Interviewer: The target is a PqqD family protein from Priestia megaterium: MNFQTSQNVVFTETDGEAVVLDIESGIYFGLDEVGVDIWKLIEQHGSSDKVKKNMLKMYDVQEEVLEVQLHTFLESLLEKGLITSV

The starting minibinder is: MINEFTKKEIKEIKKLFKKNGLEADIEAFLSGNSPGEKSETIKRIQSRLKKALKAFRKARKKAKKQ

The predicted pose of the binder on its target:
């Protein structure tokens, strides 16, 4: 699946944590270090398969576990309008 | 594991945004902007959002050092 971050989102990061704000909807979403990595990979690659592959290189995690958790996380971002499918 | 800020943590960050006048910057963005004119207003919003995040992290860190 391919995604892009919404153009209405303002992102800020400090010390590995971040907040994203959709300035039209007023939705805030807070990211810890792992969520920041995923957000940046979406911006860089836009492909959930490429995000997964990069995450497997960065973290010691089972692929099957990551697939489920990444899917859940991306669905949450889609539902909130913070990313859009392309 | 992928972790999100809790609803309580988000509420605290929102309070810090209000103190920094973020609502006025958002209104200016929404009322007077086209996609091409966002840069200065977005930078101000981003800066205030960053200040709020830093303040939240500092408060959380202080609470954990007991």
């Amino acid at each position: 699946m391919n995604f892009q971050t919404s153009q209405n989102v303002v992102f800020t990061e400090t010390d590995g944590e971040a907040v994203v704000l959709d300035i039209e909807s007023g939705i805030y979403f807070g990211l810890d270090e792992v969520g920041v990595d995923i957000w940046k990979l979406i911006e860089q690659h836009g492909s959930s398969d490429k995000v997964k592959k990069n995450m497997l290189k960065m973290y010691d995690v089972q692929e099957e576990v990551l697939e489920v958790q990444l899917h859940t996380f991306l669905e949450s971002l889609l539902e909130k309008g913070l990313i859009t499918s392309v | 594991m992928i972790n999100e800020f809790t609803k309580k943590e988000i509420k605290e960050i929102k309070k810090l945004f209000k103190k920094n006048g973020l609502e006025a910057d958002i209104e200016a963005f929404l009322s007077g902007n086209s996609p091409g004119e966002k840069s200065e207003t977005i930078k101000r919003i981003q800066s205030r959002l960053k200040k709020a995040l830093k303040a939240f992290r500092k408060a959380r860190k202080k609470a954990k050092k007991q």

Designer: All structures and outcomes here are model predictions, not experimental measurements.

Interviewer: Does the binder with I26M/I42K/L53F still hold onto the target as well?

Designer: Yes, about as well, by prediction. Met26 keeps the contact with target Ile23, Lys42 adds hydrogen bonds to the backbone of target Gln7 and Val9, and Phe53 trades target Glu13 for Glu17. Binder Asn3 loses a backbone hydrogen bond, possibly offsetting any gain. The starting design remains the parent sequence.

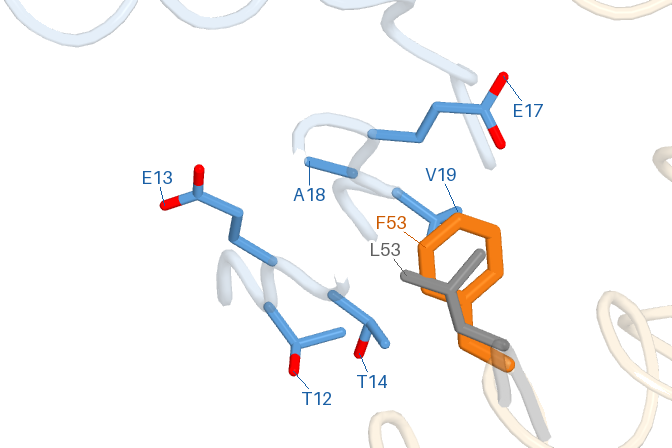
L53F near target Thr14, Glu17 and Val19, with the old side chain gray, the new one orange and target residues blue. The close-ups each come from a single predicted structure, whose polar contacts are dashed; the discussion ignores those that don't recur across predictions.

Interviewer: How does I26M/F29Y/I42K look for binding?

Designer: Promising: predicted binding improves. The two repeated substitutions make the same contacts as before. Tyr29, in helix 2, keeps phenylalanine's packing against target Ile23, while its hydroxyl allows hydrogen bonds to target Asn8 and the Gln7 backbone. Polar tips seem to suit this loop. This becomes the parent sequence.

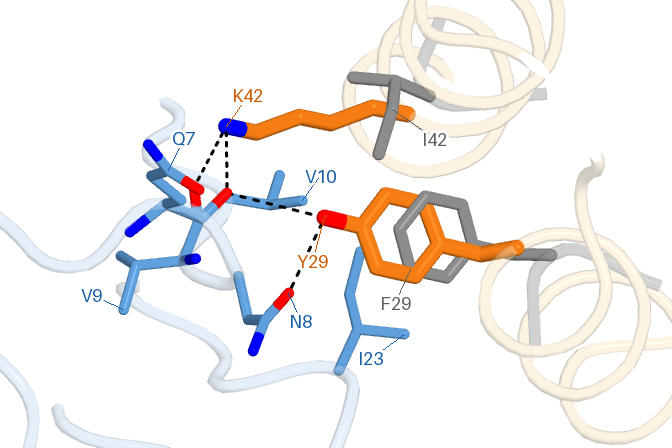
I42K and F29Y near target Gln7, Asn8, Val9 and Ile23.

Interviewer: Is binding increased, decreased or unchanged with N3Y/K14E/R48N?

Designer: Increased, in the model. In the binder's N-terminal loop, Asn3 hydrogen-bonds to target Asp32; the longer Tyr3 instead bonds to target Glu17 and the Gly30 backbone, while binder Met1 takes over at Asp32. Glu14 loosens contact with target Tyr28, and position 48 stays off the interface. All three carry forward.

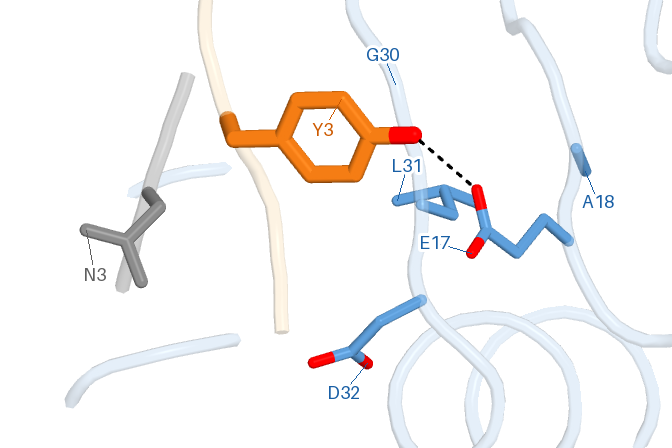
N3Y near target Glu17, Gly30 and Asp32, with the old binder laid onto the new pose.

Interviewer: Does I10K/F17M/R57L hold on as well as its parent?

Designer: Yes, and even better, the model predicts. In helix 1, Lys10 engages target Tyr28, which Ile10 only grazes, and Met17 shifts from Tyr28 to target Leu21. Binder Glu14 now hydrogen-bonds to Tyr28. Leu57 gives up a salt bridge to target Asp15 and rests against Glu17, so that bridge seems dispensable. This is the new parent.

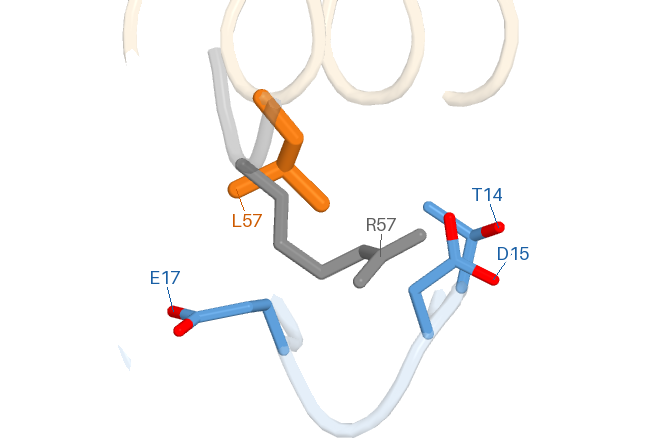
R57L near target Thr14, Asp15 and Glu17.

Interviewer: What is the outlook for M26K/L53A?

Designer: Poor; computed binding deteriorates. Leu53, in helix 3, covers target Thr12, Glu13, Thr14, Ala18 and Val19, whereas little alanine reaches only Val19. Lys26 loses target Leu21 and brings charge beside Ile23. Both plausibly weaken hydrophobic packing, and neither is kept.

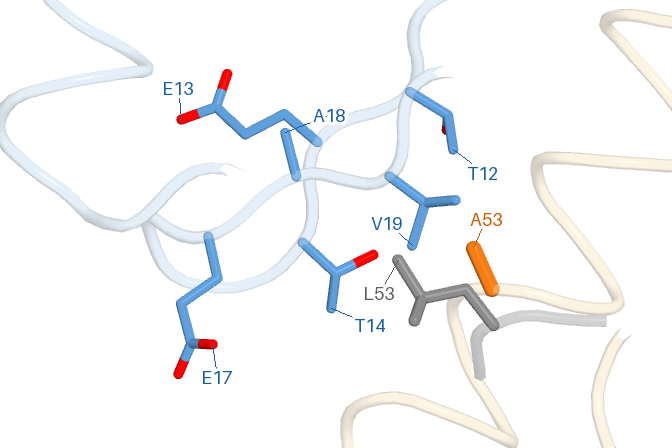
L53A near target Thr12, Thr14, Ala18 and Val19.

Interviewer: How would you classify the effect of K50H/L53F?

Designer: Predicted binding is increased. His50 adds a hydrogen bond to target Thr12, which lysine only leans against. Phe53 lies across target Thr12, Glu17, Ala18 and Val19. L53F also appeared in a neutral candidate, so the gain may depend on histidine or the changed surroundings. Both join the parent sequence.

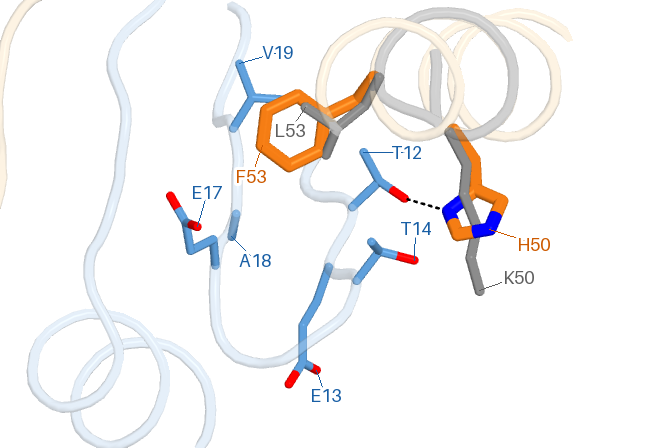
L53F and K50H near target Thr12, Glu17, Ala18 and Val19.

Interviewer: Is the hold maintained with F5M/M26Y/L49F?

Designer: No, it is predicted to be far weaker. Met5 trades target Gly30 for Val19, Tyr26 leaves target Ile23 and bonds to Tyr28, and Phe49 extends leucine's reach to target Val10 and Tyr28. Binder Tyr3 and Glu14 lose their hydrogen bonds to target Glu17 and Tyr28, suggesting the added bulk disturbs the fit. The parent stays.

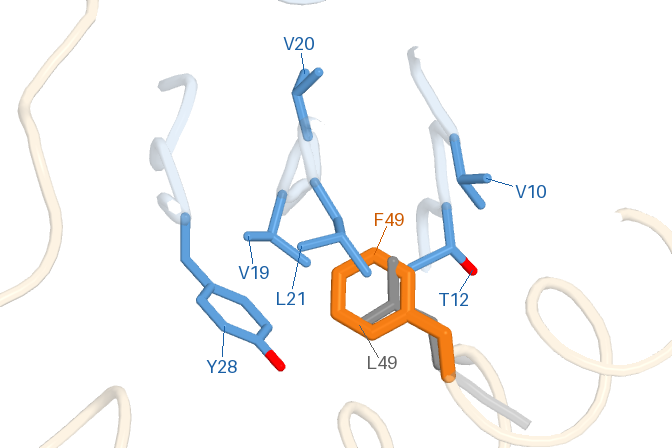
L49F near target Val10, Val19, Leu21 and Tyr28.

Interviewer: How does L30H/I45V/R60Y look?

Designer: Unfavorable, with modelled binding declining. His30 adds hydrogen bonds to target Glu24, and the smaller Val45 still meets target Val10 and Ile23. But Tyr60 forfeits arginine's salt bridge to target Glu17, which may outweigh the new bonds. The candidate is dropped.

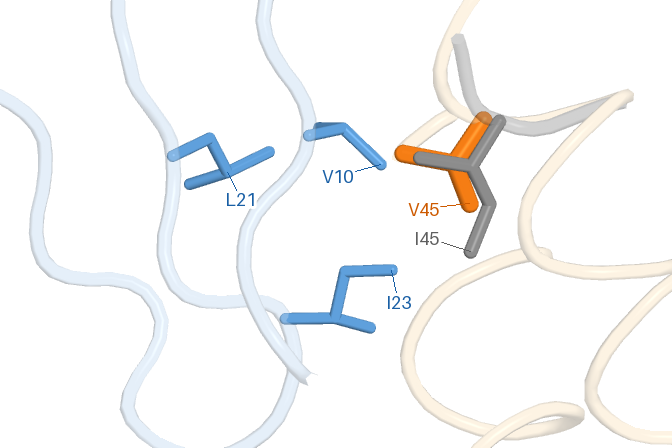
I45V near target Val10, Leu21 and Ile23.

Interviewer: Which way does Y3R/H50Y move binding?

Designer: Down, according to the prediction. Arg3 forms a salt bridge with target Glu17 but loses tyrosine's packing on Leu31 and Asp32. Tyr50 merely brushes target Thr12, without histidine's hydrogen bond. The new charge pair apparently cannot compensate, so the parent stands.

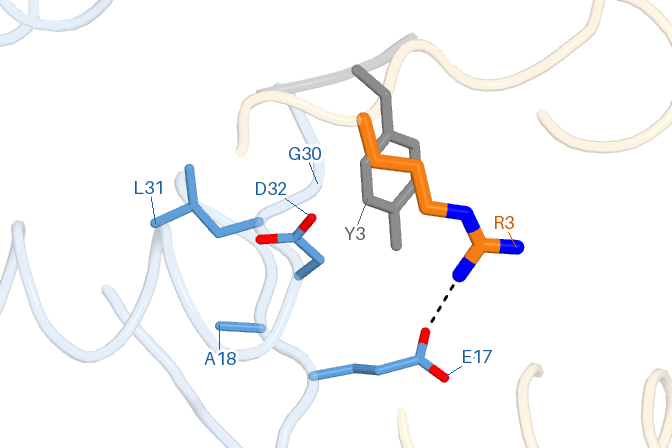
Y3R near target Glu17, Leu31 and Asp32.

Interviewer: Does Y3L/M26H grip as well as the parent?

Designer: No, its expected grip is much poorer. Leu3 preserves the packing but has no hydroxyl for target Glu17. His26 exchanges nonpolar contact with target Leu21 and Ile23 for hydrogen bonds to the target backbone. Either could be responsible, and both are discarded.

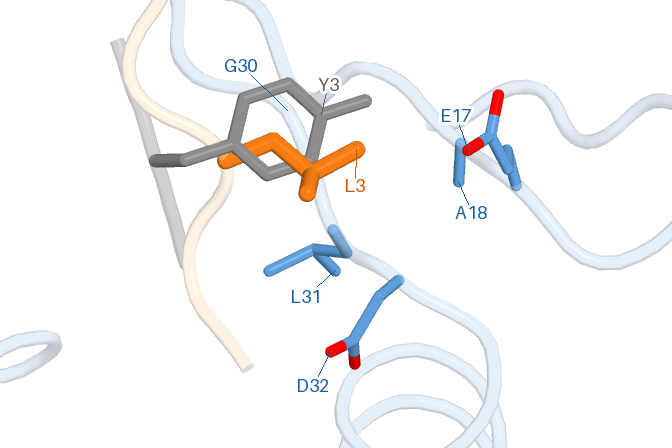
Y3L near target Glu17, Gly30 and Leu31.

Interviewer: What are the prospects for M26L/Y29H/H50Y?

Designer: Poor, as predicted binding falls. Leu26 retains target Ile23 but not Leu21, His29 bonds to target Glu24 instead of Asn8, and Tyr50 again lacks the bond to target Thr12. Both candidates with Tyr50 fare worse, though it is never the only change. The parent remains.

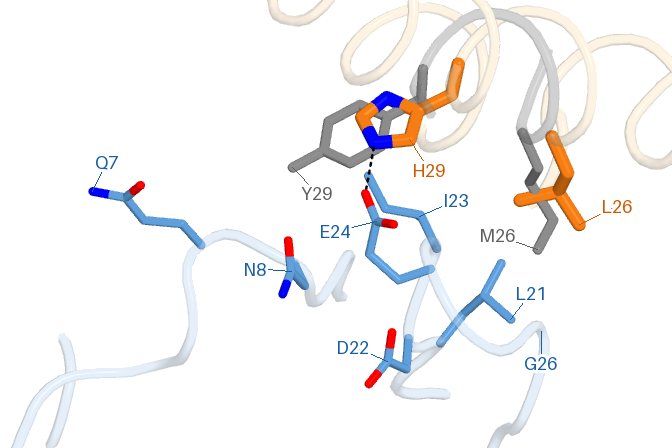
M26L and Y29H near target Asn8, Leu21, Ile23 and Glu24.

Interviewer: How do you classify I2D/Q46M/F53M?

Designer: Computed binding is sharply decreased. Ile2 nestles among target Phe29, Leu31, Phe73 and Lys80. Aspartate pairs with Lys80 but loses Leu31, and its charge probably suits this oily pocket badly. Met46 loses glutamine's hydrogen bond to the target Phe11 backbone, and Met53 reaches only target Val19. None is kept.

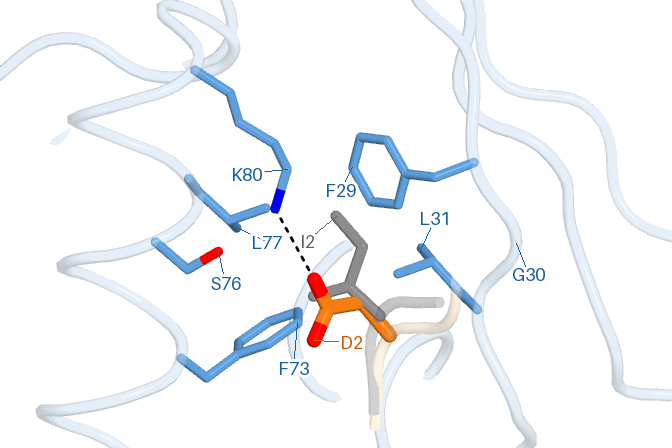
I2D near target Phe29, Leu31, Phe73 and Lys80.

Interviewer: Does M1R/F5N/M26T hold on as well?

Designer: No, far less well in the model. Arg1 loses methionine's packing on target Gln69 and Phe73 and its backbone bonds to Asp32. Asn5 makes a backbone bond to target Gly30 but abandons Tyr28 and Phe29, and Thr26 loses target Leu21. Binder Ile2 also sheds contacts, suggesting the N-terminal loop comes loose. The parent is retained.

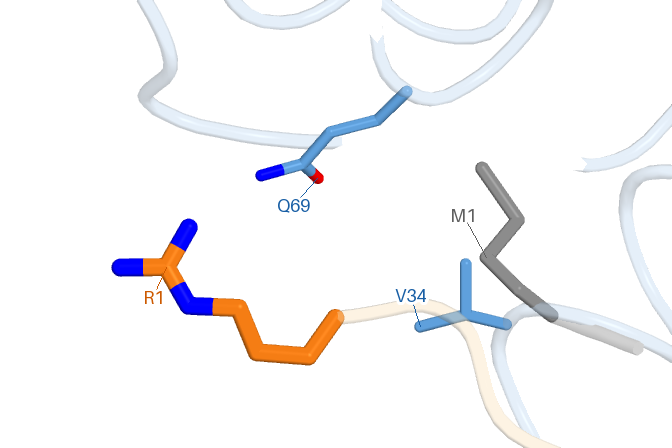
M1R near target Val34 and Gln69, with the old binder laid onto the new pose.

Interviewer: How does I2L/N20Q/M26I look for binding?

Designer: Unremarkable, with predicted binding about unchanged. Leu2 keeps isoleucine's contacts and adds target Leu77 and Leu82, while position 20 stays off the interface. Ile26 keeps target Ile23 but loses Leu21, as does binder Met17, so losing Leu21 need not be costly. The parent stays.

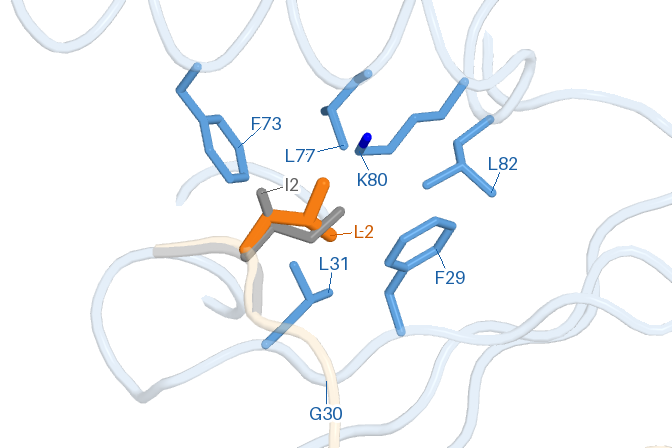
I2L near target Leu31, Phe73, Leu77 and Leu82.

Interviewer: Increased, decreased or unchanged for K10W/I45Y/H50L?

Designer: Greatly decreased, by prediction, and the model cannot place the binder reliably. In the parent, Lys10 meets target Tyr28, Ile45 meets target Val10 and Ile23, and His50 bonds to target Thr12. Large rings might crowd the first two sites, and leucine cannot make that bond, but this is conjecture. The candidate is set aside.

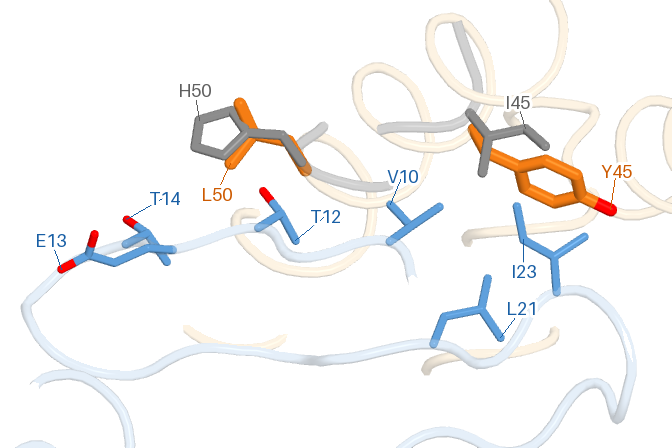
I45Y and H50L near target Val10, Thr12 and Ile23.

Interviewer: Does K11R/L22I/K64R keep its hold?

Designer: Yes, and the predicted hold is better. Positions 11 and 64 make no lasting target contact before or after, and Ile22, like leucine, only skims target Leu21. Binder Phe5 gains target Val19 and binder Lys42 gains target Ile23, but the contacts don't really explain the improvement. This becomes the parent.

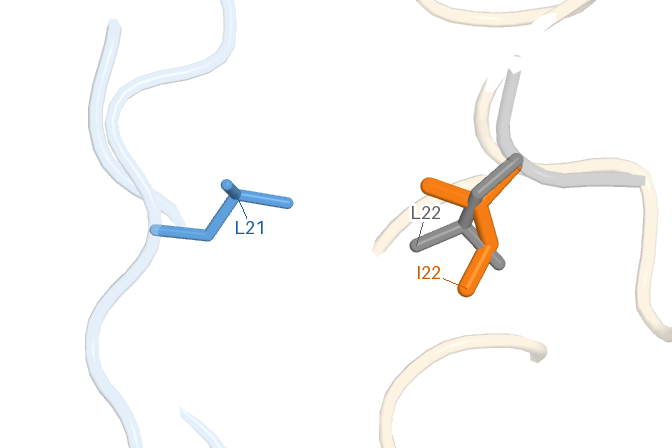
L22I near target Leu21.

Interviewer: And how does I2A/K10R/R60T look?

Designer: Very poor; modelled binding drops steeply. Ala2 is too short to fill the pocket at target Leu31 and Phe73, Arg10 leaves target Tyr28, and Thr60 loses the salt bridge to target Glu17. Any of these could contribute, and none carries forward.

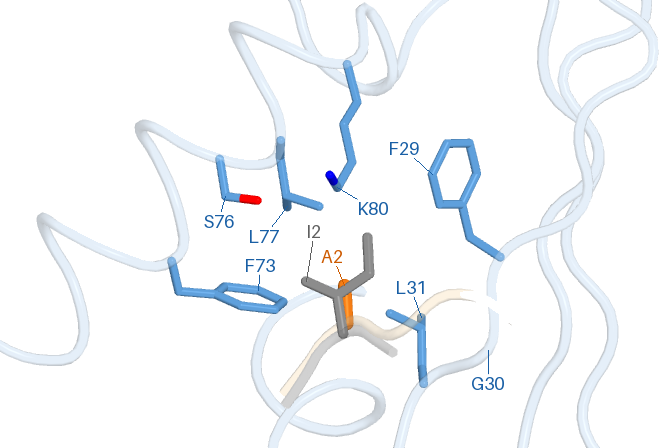
I2A near target Phe29, Leu31 and Phe73.

Interviewer: Which design is best overall?

Designer: The candidate that added K11R/L22I/K64R, with a confidently modelled interface and far better predicted binding than the start: MIYEFTKKEKREIEKLMKKNGIEADMEAYLSGNSPGEKSETKKRIQSNLHKAFKAFLKARKKARKQ

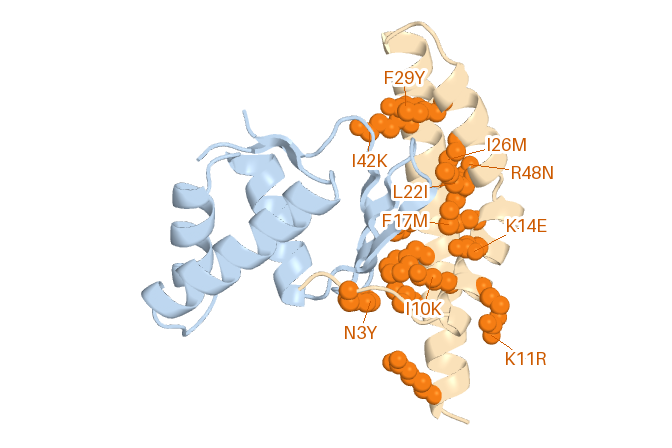
The final complex, with the target pale blue, the binder pale orange and side chains that differ from the start as orange spheres.

Interviewer: What does this target want from a binder?

Designer: Substitutions always came in groups, so single preferences are inferences. The predictions favor a closely packed N-terminal loop: Met1 at target Asp32 and Phe73, isoleucine or leucine at position 2 beside target Leu31, Tyr3 both packing and bonding to target Glu17, and Phe5 over target Tyr28 and Phe29.

Along the helices, they favor binder Lys10 and Glu14 at target Tyr28, methionine or isoleucine at position 26 against target Ile23, and binder Ile45, Leu49 and Phe53 as nonpolar cover for the target's strands and Ile23. Around these sit binder Tyr29, Lys42, Gln46, His50 and Arg60, supplying polar links to target Asn8, Gln7, Phe11, Thr12 and Glu17, respectively.

They disfavor charged or tiny side chains at the binder's nonpolar anchors, added bulk at positions 10, 45 and 49, and giving up those polar links. An extra hydrogen bond or salt bridge is no guarantee of better predicted binding, especially when it costs packing.